# Mutations in an antibody Fv directed at the type III secretion system chaperone SpaK

The target was SpaK, a type III secretion system chaperone from Pseudomonadota.

Target sequence: MSEKMDDQSHSLGRSLNSVTYSPLSFSQNIHHELSSLVRDALTELGVSDQLLHGFDSHSTIAIDLNEGLSINISLVDDRLFIWSFIPIGEELLIDNARHIMPVLTTVMEYVETGHLTLGKCNDGFELKALINPGALLENKFSEVIYGFYGALKIVSSHR

Starting antibody Fv, heavy and light chains, each chain numbered sequentially: VH: QVQLVESGGVVVQPGGSLRLSCAASGFTFSSSHMHWVRQAPGKGLEWVSLILYNGSFEHYSDSVKGRFTISRDNSKNSLYLQMNSLRTEDTALYYCAKSSGGSSRFFVLDAWGQGTLVTVSS VL: QSVLTQPPSASGTPGQRVTISCSGSSANSSIGRVNWYQHLPGTAPKLLIYSNNKRPSGVPDRFSGSKSGTSASLAISGLQSEDEADYYCAAAYQLFDYVFGGGTKLTVL

Modelled complex:
Amino acid sequence: MSEKMDDQSHSLGRSLNSVTYSPLSFSQNIHHELSSLVRDALTELGVSDQLLHGFDSHSTIAIDLNEGLSINISLVDDRLFIWSFIPIGEELLIDNARHIMPVLTTVMEYVETGHLTLGKCNDGFELKALINPGALLENKFSEVIYGFYGALKIVSSHR
Amino acid sequence: QVQLVESGGVVVQPGGSLRLSCAASGFTFSSSHMHWVRQAPGKGLEWVSLILYNGSFEHYSDSVKGRFTISRDNSKNSLYLQMNSLRTEDTALYYCAKSSGGSSRFFVLDAWGQGTLVTVSS
Amino acid sequence: QSVLTQPPSASGTPGQRVTISCSGSSANSSIGRVNWYQHLPGTAPKLLIYSNNKRPSGVPDRFSGSKSGTSASLAISGLQSEDEADYYCAAAYQLFDYVFGGGTKLTVL
Repeated sequence: MSEKMDDQSHSLGRSLNSVTYSPLSFSQNIHHELSSLVRDALTELGVSDQLLHGFDSHSTIAIDLNEGLSINISLVDDRLFIWSFIPIGEELLIDNARHIMPVLTTVMEYVETGHLTLGKCNDGFELKALINPGALLENKFSEVIYGFYGALKIVSSHR
Repeated sequence: QVQLVESGGVVVQPGGSLRLSCAASGFTFSSSHMHWVRQAPGKGLEWVSLILYNGSFEHYSDSVKGRFTISRDNSKNSLYLQMNSLRTEDTALYYCAKSSGGSSRFFVLDAWGQGTLVTVSS
Repeated sequence: QSVLTQPPSASGTPGQRVTISCSGSSANSSIGRVNWYQHLPGTAPKLLIYSNNKRPSGVPDRFSGSKSGTSASLAISGLQSEDEADYYCAAAYQLFDYVFGGGTKLTVL
């Protein structure tokens, strides 16, 4: 072991810490840096410090929209998600497919799989994207949030 | 060298329609988010609308939502505001403004035009 | 919108330091970074301060901004007659909206 890292106290968030520890210690350092980048980007958009306080690698921030929907931003280890629950029935979704399918088939920048997904769940559907962390590093996360919101408005606009 | 020039402001009657234009030069238009901001006589600045650099998302203040439509044509370096169902309270000087792409400066309006006057009266 | 509140006027004499406040409502825990604009009537508004305290190129260092808790402030030191203008704070609000304060008319006596 040529270098050392303090797993328990490490909150600085460097992805290249060179201390020989368990895989968990490197993962925790990466997730701390990522959570800081998410908090900083959300501060620019007027998300309150109170809501951002304590956001970490296993947290979700729910941002309520004026229309009764929420945008949720989740960090699960090194995975960054943006998602929203849409309380519509399958029949109404199918009735609006002509407007919804272009949203789901259009490439969205910084989405790891290229596209948003719409999945069935209890009492409705979930619009979701796994976000490439490059959006944070390239200072593009606000554009991703706005792109997701635009998609959400289209998918939910039948209401 | 950045320049934004608005045009199309005229006197119109309530209930009428009007389209404003903004010609951009001196910067990469297709990399900038665009905004409309207005100022009614004797009042302060009011943000009206934004459109993303690539046109994929538009958003409006509640005061104009459903009546105004923002659009852009990146091949012509031009921004537009279609105003329908005009009301007397829409009387204002309308400014075109830009922000640079990027999360840290998304709402930083770093260049503005001189404005075009819209008067809505009988 | 009364999301951001500014005094309607402020005044000072040449050489003095003047501050202009910008504060959100008590529910304004959602106010983020504050930008300031200078507006001379008959001209285009001009970005003066962004991200609470940063100056764009070409803005003199006698202009400064700060934010503490729910309040922001613009300070002008060494006041000059050409500083007579309207001043607006602005910030993102609730993720998608941009809001301006009501504006402060600064008079140089």

Every structure and every binding outcome given here was computed; none was measured in an assay.

## Heavy p.Phe107Met with light p.Leu95Gly

In the starting antibody, heavy Phe107 (CDR-H3) packed against target Tyr146. Light Leu95 (CDR-L3) packed against target Leu45, Ile63 and Ile145, and its backbone hydrogen-bonded to target Leu45 and Tyr146. For the p.Phe107Met and p.Leu95Gly variant, predicted affinity for the target fell relative to the running best, which was still the starting antibody and remained so. Heavy Met107 made only slight contact with target Glu44, and light Gly95 held no lasting contact. Glycine has no side chain with which to fill a hydrophobic site, a probable contributor, although the two mutations were not separated.

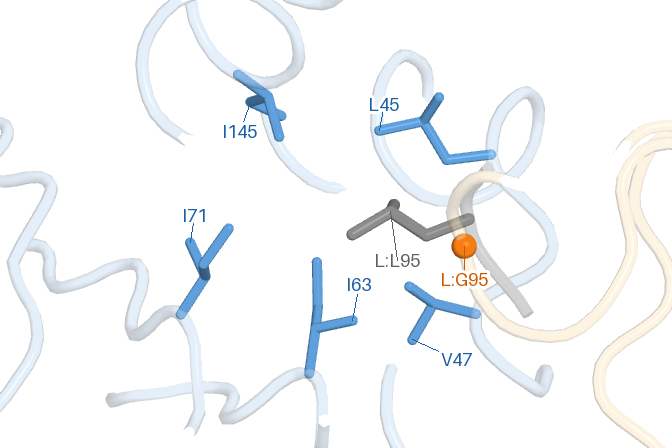
Light p.Leu95Gly near target Leu45, Val47, Ile63, Ile71 and Ile145, with the old side chain in gray, the new residue in orange and the target in blue. In every panel, a dashed line is a polar contact in that particular model; the description keeps to bonds found in a majority of the models.

## Heavy p.Glu58Asp and p.Arg105Ser with light p.Phe96Glu

Heavy Glu58 (CDR-H2) and heavy Arg105 (CDR-H3) had no lasting contact with the target. Light Phe96 (CDR-L3) packed against target Leu65, Ile71, Tyr146 and Tyr149. Given p.Glu58Asp, p.Arg105Ser and p.Phe96Glu, the model expected improved binding, and all three mutations entered the running best. Light Glu96 now hydrogen-bonded to target Asn66 and Tyr149 while still packing against Leu65 and Tyr149. The backbone of heavy Asp58 hydrogen-bonded to target Lys153, and heavy Ser105 did little. A polar side chain can satisfy the polar groups of Asn66 and Tyr149 as phenylalanine cannot, which may have helped; the gain belongs to the set as a whole.

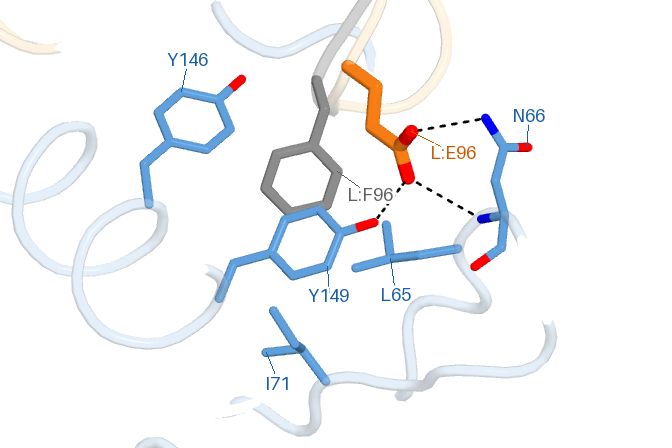
Light p.Phe96Glu near target Leu65, Asn66, Ile71, Tyr146 and Tyr149.

## Heavy p.Gly101Ser with light p.Ile31Val and p.Glu96Phe

Heavy Gly101 (CDR-H3) touched target Glu143 lightly, and light Ile31 (CDR-L1) did the same with target Thr43 and Gly46. Light Glu96 held the polar contacts with target Asn66 and Tyr149 described above. Together, p.Gly101Ser, p.Ile31Val and p.Glu96Phe were predicted to weaken binding, and the running best was kept. Heavy Ser101 did gain hydrogen bonds to target Lys140 and Glu143, and light Phe96 packed against Ile145, Tyr146 and Tyr149. However, the hydrogen bonds of light Glu96 were gone, as was that from heavy Asp58 to Lys153. Losing those polar contacts may have outweighed the gains, but the variant does not show which mutation was responsible.

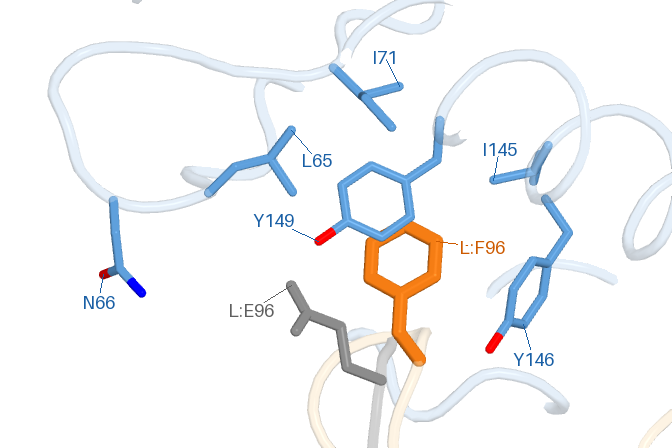
Light p.Glu96Phe near target Leu65, Asn66, Ile71, Ile145, Tyr146 and Tyr149.

## Heavy p.Tyr53Trp and p.Ser100Phe

Heavy Tyr53 (CDR-H2) packed against target Glu143, which heavy Ser100 (CDR-H3) only grazed. It is p.Tyr53Trp with p.Ser100Phe whose computed consequences for binding are reported here: binding worsened greatly, and the running best stood. Neither new aromatic residue found a stable contact with the target. Both are larger than the residues they replaced and may have fitted poorly, though the pair leaves their separate effects unknown.

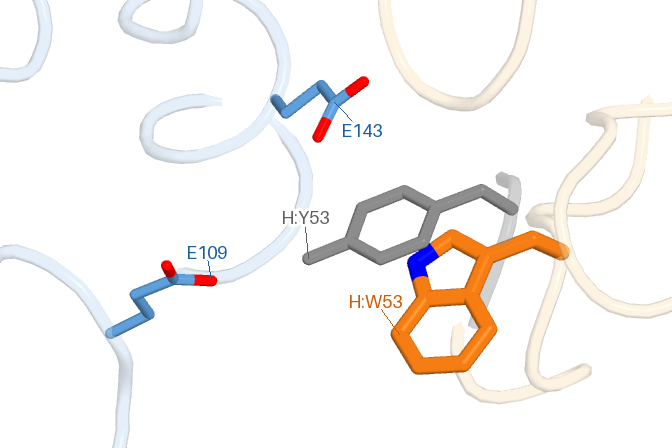
Heavy p.Tyr53Trp near target Glu109 and Glu143.

## Light p.Ser30Gly

Light Ser30 (CDR-L1) packed against target Ser48 and hydrogen-bonded to its backbone through the serine side chain. The predicted effect of p.Ser30Gly on the target was a probable wash, and the running best was left unchanged. Light Gly30 kept only faint contact with target Gly46, Val47 and Ser48. Elsewhere, the backbone of heavy Ser103 paired with that of target Asn139, while light Leu95 no longer packed against Ile63. The serine's hydrogen bond therefore seems to have contributed little overall.

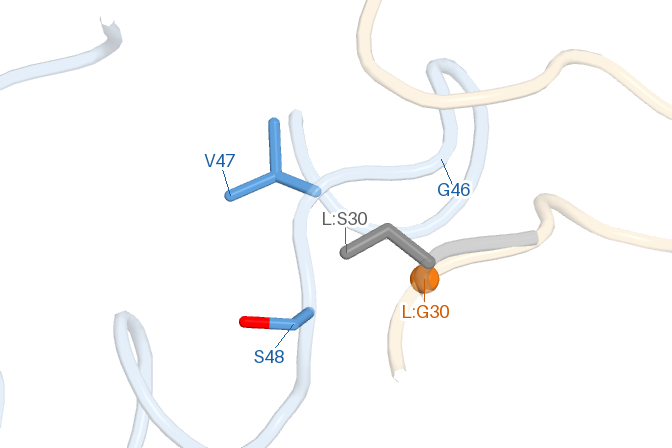
Light p.Ser30Gly near target Gly46, Val47 and Ser48.

## Heavy p.Leu52Ile and p.Phe106Arg

Heavy Leu52 (CDR-H2) packed against target Tyr146. Heavy Phe106 (CDR-H3) packed against target Ser142 and Tyr146, and its backbone hydrogen-bonded to Glu44. For binding to the target, p.Leu52Ile with p.Phe106Arg was predicted to be strongly detrimental, and neither mutation was carried forward. The model could not place this variant reliably, so no new contacts can be described. Replacing a hydrophobic aromatic ring with a long, charged side chain is the more drastic of the two changes and the likelier cause, though this remains an inference.

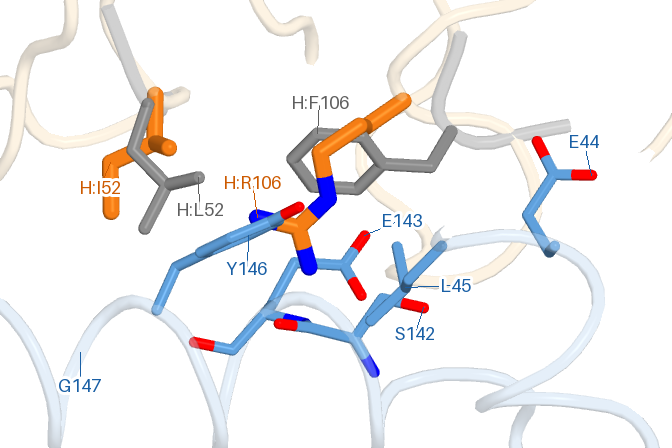
Heavy p.Phe106Arg and p.Leu52Ile, laid onto the pose of the earlier design, near target Glu44, Leu45, Ser142, Glu143, Tyr146 and Gly147.

## Heavy p.Tyr53Trp

This variant tested the tryptophan without a second mutation. Heavy Tyr53 again started out packed against target Glu143. For the p.Tyr53Trp variant, predicted affinity for the target fell far below that of the running best, which was retained. Heavy Trp53 only skimmed Glu143, even though heavy Ser103 gained hydrogen bonds to target Asn139 and Ser142. Tryptophan alone was thus enough for a large predicted loss. Its bulkier ring system may not have been accommodated beside Glu143.

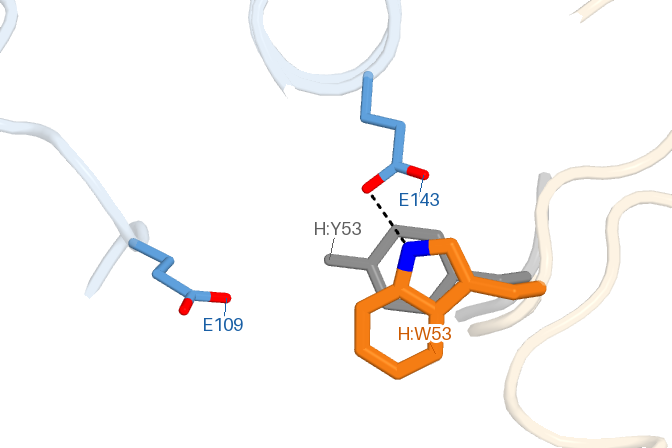
Heavy p.Tyr53Trp, as a single mutation, near target Glu109 and Glu143.

## Light p.Glu96Phe

Here the return to phenylalanine was examined alone. Light Glu96 hydrogen-bonded to target Asn66 and Tyr149 and packed against Leu65 and Tyr149. Given p.Glu96Phe, the model expected diminished binding, so glutamate stayed in the running best. Light Phe96 packed broadly, against target Leu65, Ile71, Ile145, Tyr146 and Tyr149, but formed no hydrogen bonds. Contacts of heavy Tyr53 with Glu143 and of heavy Asp58 with Lys153 also disappeared. More hydrophobic packing evidently did not make up for the lost polar contacts, which isolates a predicted advantage for glutamate over phenylalanine at this position.

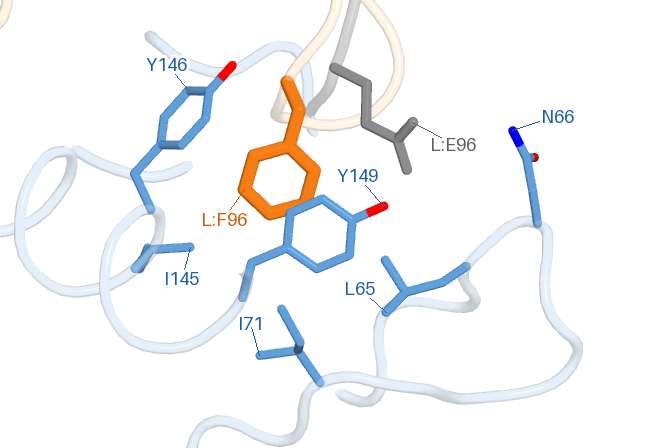
Light p.Glu96Phe, as a single mutation, near target Leu65, Asn66, Ile71, Ile145, Tyr146 and Tyr149.

## Heavy p.Tyr53Asp with light p.Gly32Pro and p.Glu96Tyr

Heavy Tyr53 packed against target Glu143, light Gly32 (CDR-L1) lay lightly against Thr43, Glu44 and Gly46, and light Glu96 kept its contacts with Asn66, Leu65 and Tyr149. Together, p.Tyr53Asp, p.Gly32Pro and p.Glu96Tyr were predicted to weaken binding severely, and the running best was unchanged. The antibody shifted on the target. Heavy Asp53 had no stable contact, light Pro32 packed against Gly46, and light Tyr96 packed only against Leu65. An acidic residue at heavy 53 would be poorly suited to the neighborhood of acidic Glu143, one possible factor among three mutations.

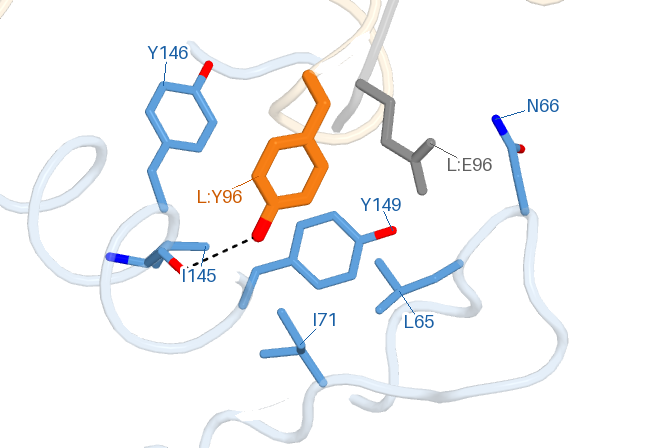
Light p.Glu96Tyr near target Leu65, Asn66, Ile71, Ile145, Tyr146 and Tyr149.

## Heavy p.Ser56Gln

Heavy Ser56 (CDR-H2) made slight contact with target Gly147 and Gly150. It is p.Ser56Gln whose computed consequences for binding are reported here: binding improved, and Gln56 joined the running best. The new side chain itself only brushed target Met108. Heavy Ser103 regained its backbone pairing with Asn139, while light Ser30 ceased to pack against Ser48. These modest changes do not account clearly for the gain.

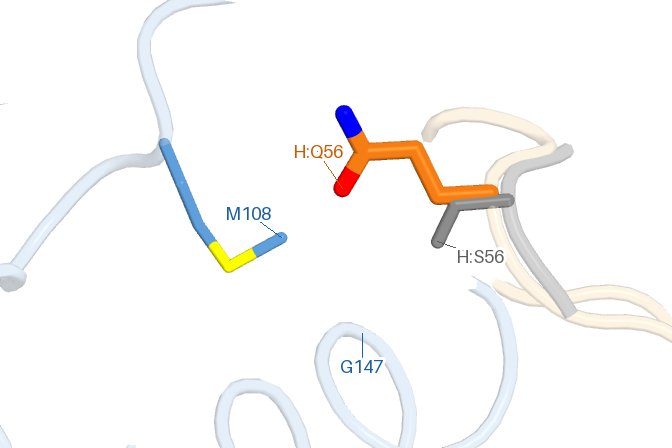
Heavy p.Ser56Gln near target Met108 and Gly147.

## Heavy p.Phe106Ile with light p.Ile31Val

Heavy Phe106 packed against target Glu44, Leu45, Ser142, Glu143 and Tyr146, with a backbone hydrogen bond to Glu44. Light Ile31 had no lasting contact. The predicted effect of p.Phe106Ile with p.Ile31Val on the target was a probable impairment, and a large one; the running best was kept. Heavy Ile106 packed only against Glu143 and Tyr146, and light Val31 barely reached Gly46. Heavy Ser105 picked up contact with Glu44, but heavy Tyr53 and Gly102 lost theirs with Glu143. The smaller contact area of isoleucine may have contributed, although the pairing prevents a firm assignment.

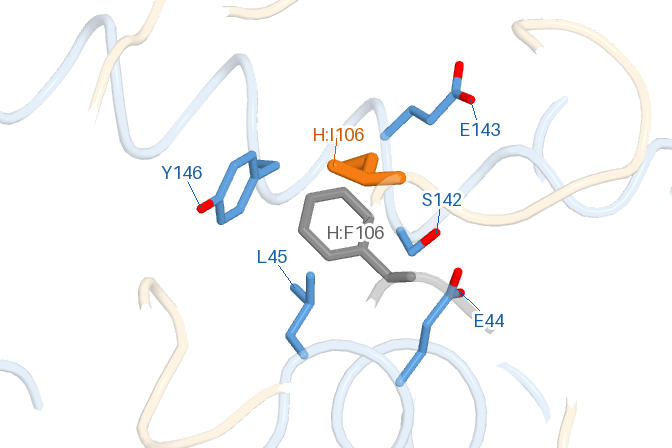
Heavy p.Phe106Ile near target Glu44, Leu45, Ser142, Glu143 and Tyr146.

## Heavy p.Phe107His and p.Val108Ala

Heavy Phe107 packed against target Leu45 and Tyr146, and its backbone hydrogen-bonded to Glu44. Heavy Val108 (CDR-H3) touched Glu44 slightly. For binding to the target, p.Phe107His with p.Val108Ala was predicted to be neutral, and the running best did not change. Heavy His107 kept the backbone hydrogen bond and added one to Tyr146 in place of the packing; heavy Ala108 had no stable contact. Histidine is both aromatic and polar, so the new hydrogen bond may have offset the lost packing.

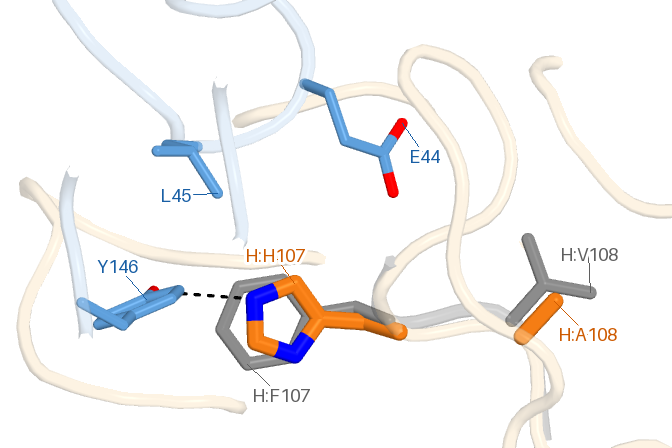
Heavy p.Phe107His and p.Val108Ala near target Glu44, Leu45 and Tyr146.

## Heavy p.Tyr53Gly with light p.Ser30Ala

Heavy Tyr53 packed against target Glu143, and light Ser30 lightly touched Ser48. For the p.Tyr53Gly and p.Ser30Ala variant, predicted affinity for the target fell relative to the running best, which was retained. Heavy Gly53 made no stable contact, and heavy Leu52 stopped packing against Tyr146. Light Ala30 did pack against Ser48. Removal of the tyrosine side chain is the likelier cause, but the two mutations were not tested apart.

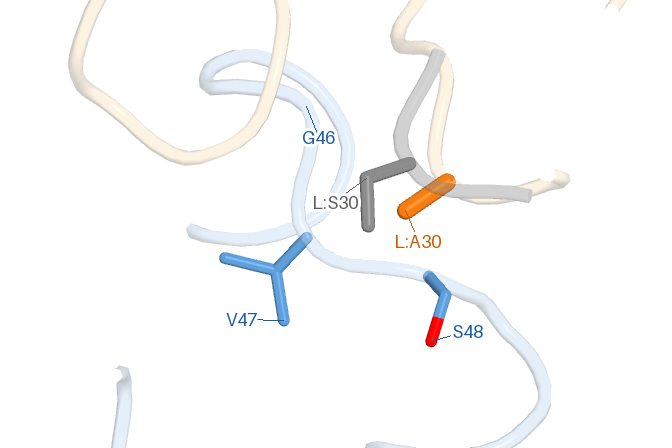
Light p.Ser30Ala near target Gly46, Val47 and Ser48.

## Heavy p.Phe106Ile and p.Phe107His

Both replaced phenylalanines packed against target Leu45 and Tyr146, and each had a backbone hydrogen bond to Glu44; Phe106 also packed against Glu44, Ser142 and Glu143. Given p.Phe106Ile with p.Phe107His, the model expected improved binding, and both entered the running best. Heavy Ile106 packed against Ser142, Glu143 and Tyr146, while heavy His107 packed against and hydrogen-bonded to Tyr146. Several other contacts were lost, including that of heavy Tyr53 with Glu143. The contacts do not explain why Ile106 did well here but accompanied a large loss beside light Val31.

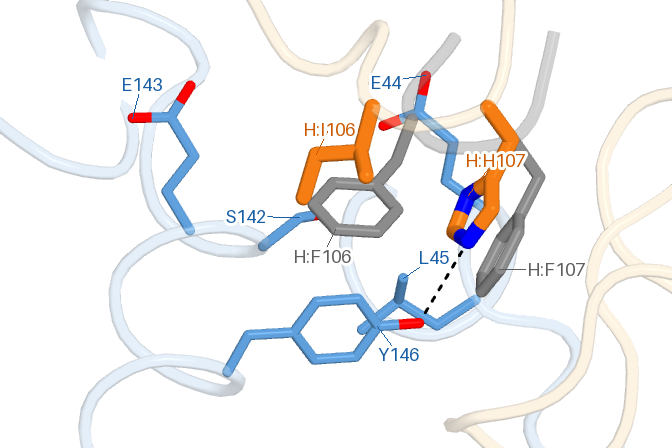
Heavy p.Phe106Ile and p.Phe107His near target Glu44, Leu45, Ser142, Glu143 and Tyr146.

## Heavy p.Ser103Pro and p.Ile106Arg with light p.Ala92Glu

Heavy Ser103 (CDR-H3) packed against target Asn139, heavy Ile106 against Ser142, Glu143 and Tyr146, and light Ala92 (CDR-L3) against Leu45. Together, p.Ser103Pro, p.Ile106Arg and p.Ala92Glu were predicted to weaken binding drastically, and none was kept. No dependable placement emerged, so the new contacts are unknown. Two charged side chains replacing hydrophobic ones at the interface offer a plausible reason, but not a way to divide the blame.

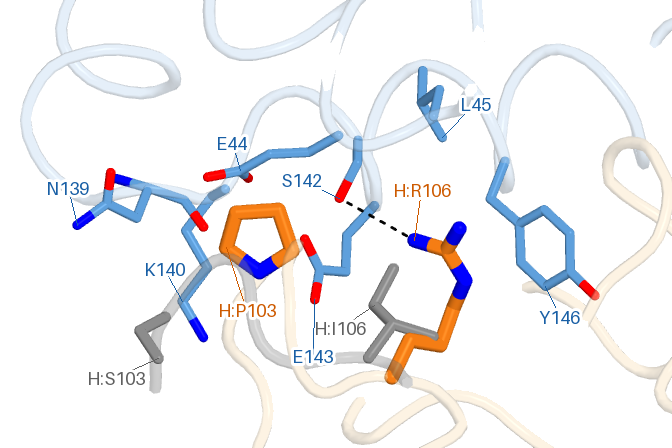
Heavy p.Ile106Arg and p.Ser103Pro near target Glu44, Leu45, Asn139, Lys140, Ser142, Glu143 and Tyr146.

## Light p.Leu95Phe

Light Leu95 packed against target Leu45, Ile63 and Tyr149, with backbone hydrogen bonds to Leu45 and Tyr146. It is p.Leu95Phe whose computed consequences for binding are reported here: binding held level, and leucine stayed. Light Phe95 kept both backbone interactions and packed more widely, reaching Val47, Leu65, Ile71, Ile145 and Tyr146 as well. Meanwhile, heavy Leu50 and His107 each lost a contact with Tyr146, which may have cancelled the benefit.

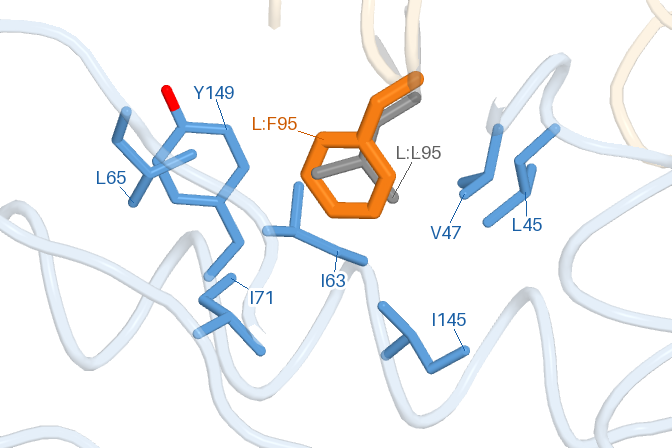
Light p.Leu95Phe near target Leu45, Val47, Ile63, Leu65, Ile71, Ile145 and Tyr149.

## Final antibody

The overall best was the running best that carried heavy Gln56, Asp58, Ser105, Ile106 and His107 with light Glu96. Its predicted binding was far better than that of the starting antibody.

Final sequence: VH: QVQLVESGGVVVQPGGSLRLSCAASGFTFSSSHMHWVRQAPGKGLEWVSLILYNGQFDHYSDSVKGRFTISRDNSKNSLYLQMNSLRTEDTALYYCAKSSGGSSSIHVLDAWGQGTLVTVSS VL: QSVLTQPPSASGTPGQRVTISCSGSSANSSIGRVNWYQHLPGTAPKLLIYSNNKRPSGVPDRFSGSKSGTSASLAISGLQSEDEADYYCAAAYQLEDYVFGGGTKLTVL

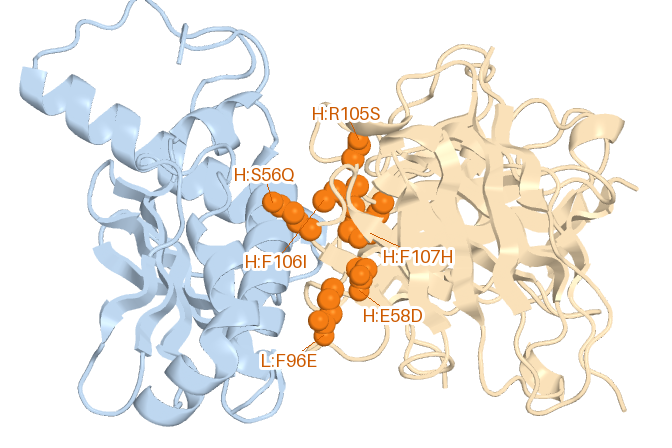
The whole final complex, with the target in pale blue, the antibody in pale orange and the side chains that differ from the start as orange spheres.

## What this target wants from a binder

The predictions favor a binder that surrounds target Tyr146 with hydrophobic and aromatic side chains and meets the polar groups nearby. Light 95 should be hydrophobic: leucine and phenylalanine scored alike, while glycine appeared only in a weakened pair. Light 96 favors glutamate over phenylalanine, and its hydrogen bond to target Tyr149 persisted in the final design. Tyrosine there was tried only within a poor combination.

Heavy 106 calls for a hydrophobic residue. Arginine appeared in two variants with large predicted losses, each alongside other mutations, and the value of isoleucine depended on its partners. Heavy 107 accepts phenylalanine or histidine. Heavy 53 is best left as tyrosine: tryptophan alone was strongly unfavorable, and aspartate and glycine fared poorly in combinations, even though the final interface no longer shows tyrosine's contact with Glu143. Gln56 is favored for reasons the contacts do not reveal, and light 30 tolerates glycine.

Heavy His33, beside target Glu143, and light Arg33, in a salt bridge with target Glu44, suit an acidic surface, but neither was mutated. The main things to avoid are charge in the hydrophobic contacts and the loss of side chains that fill them.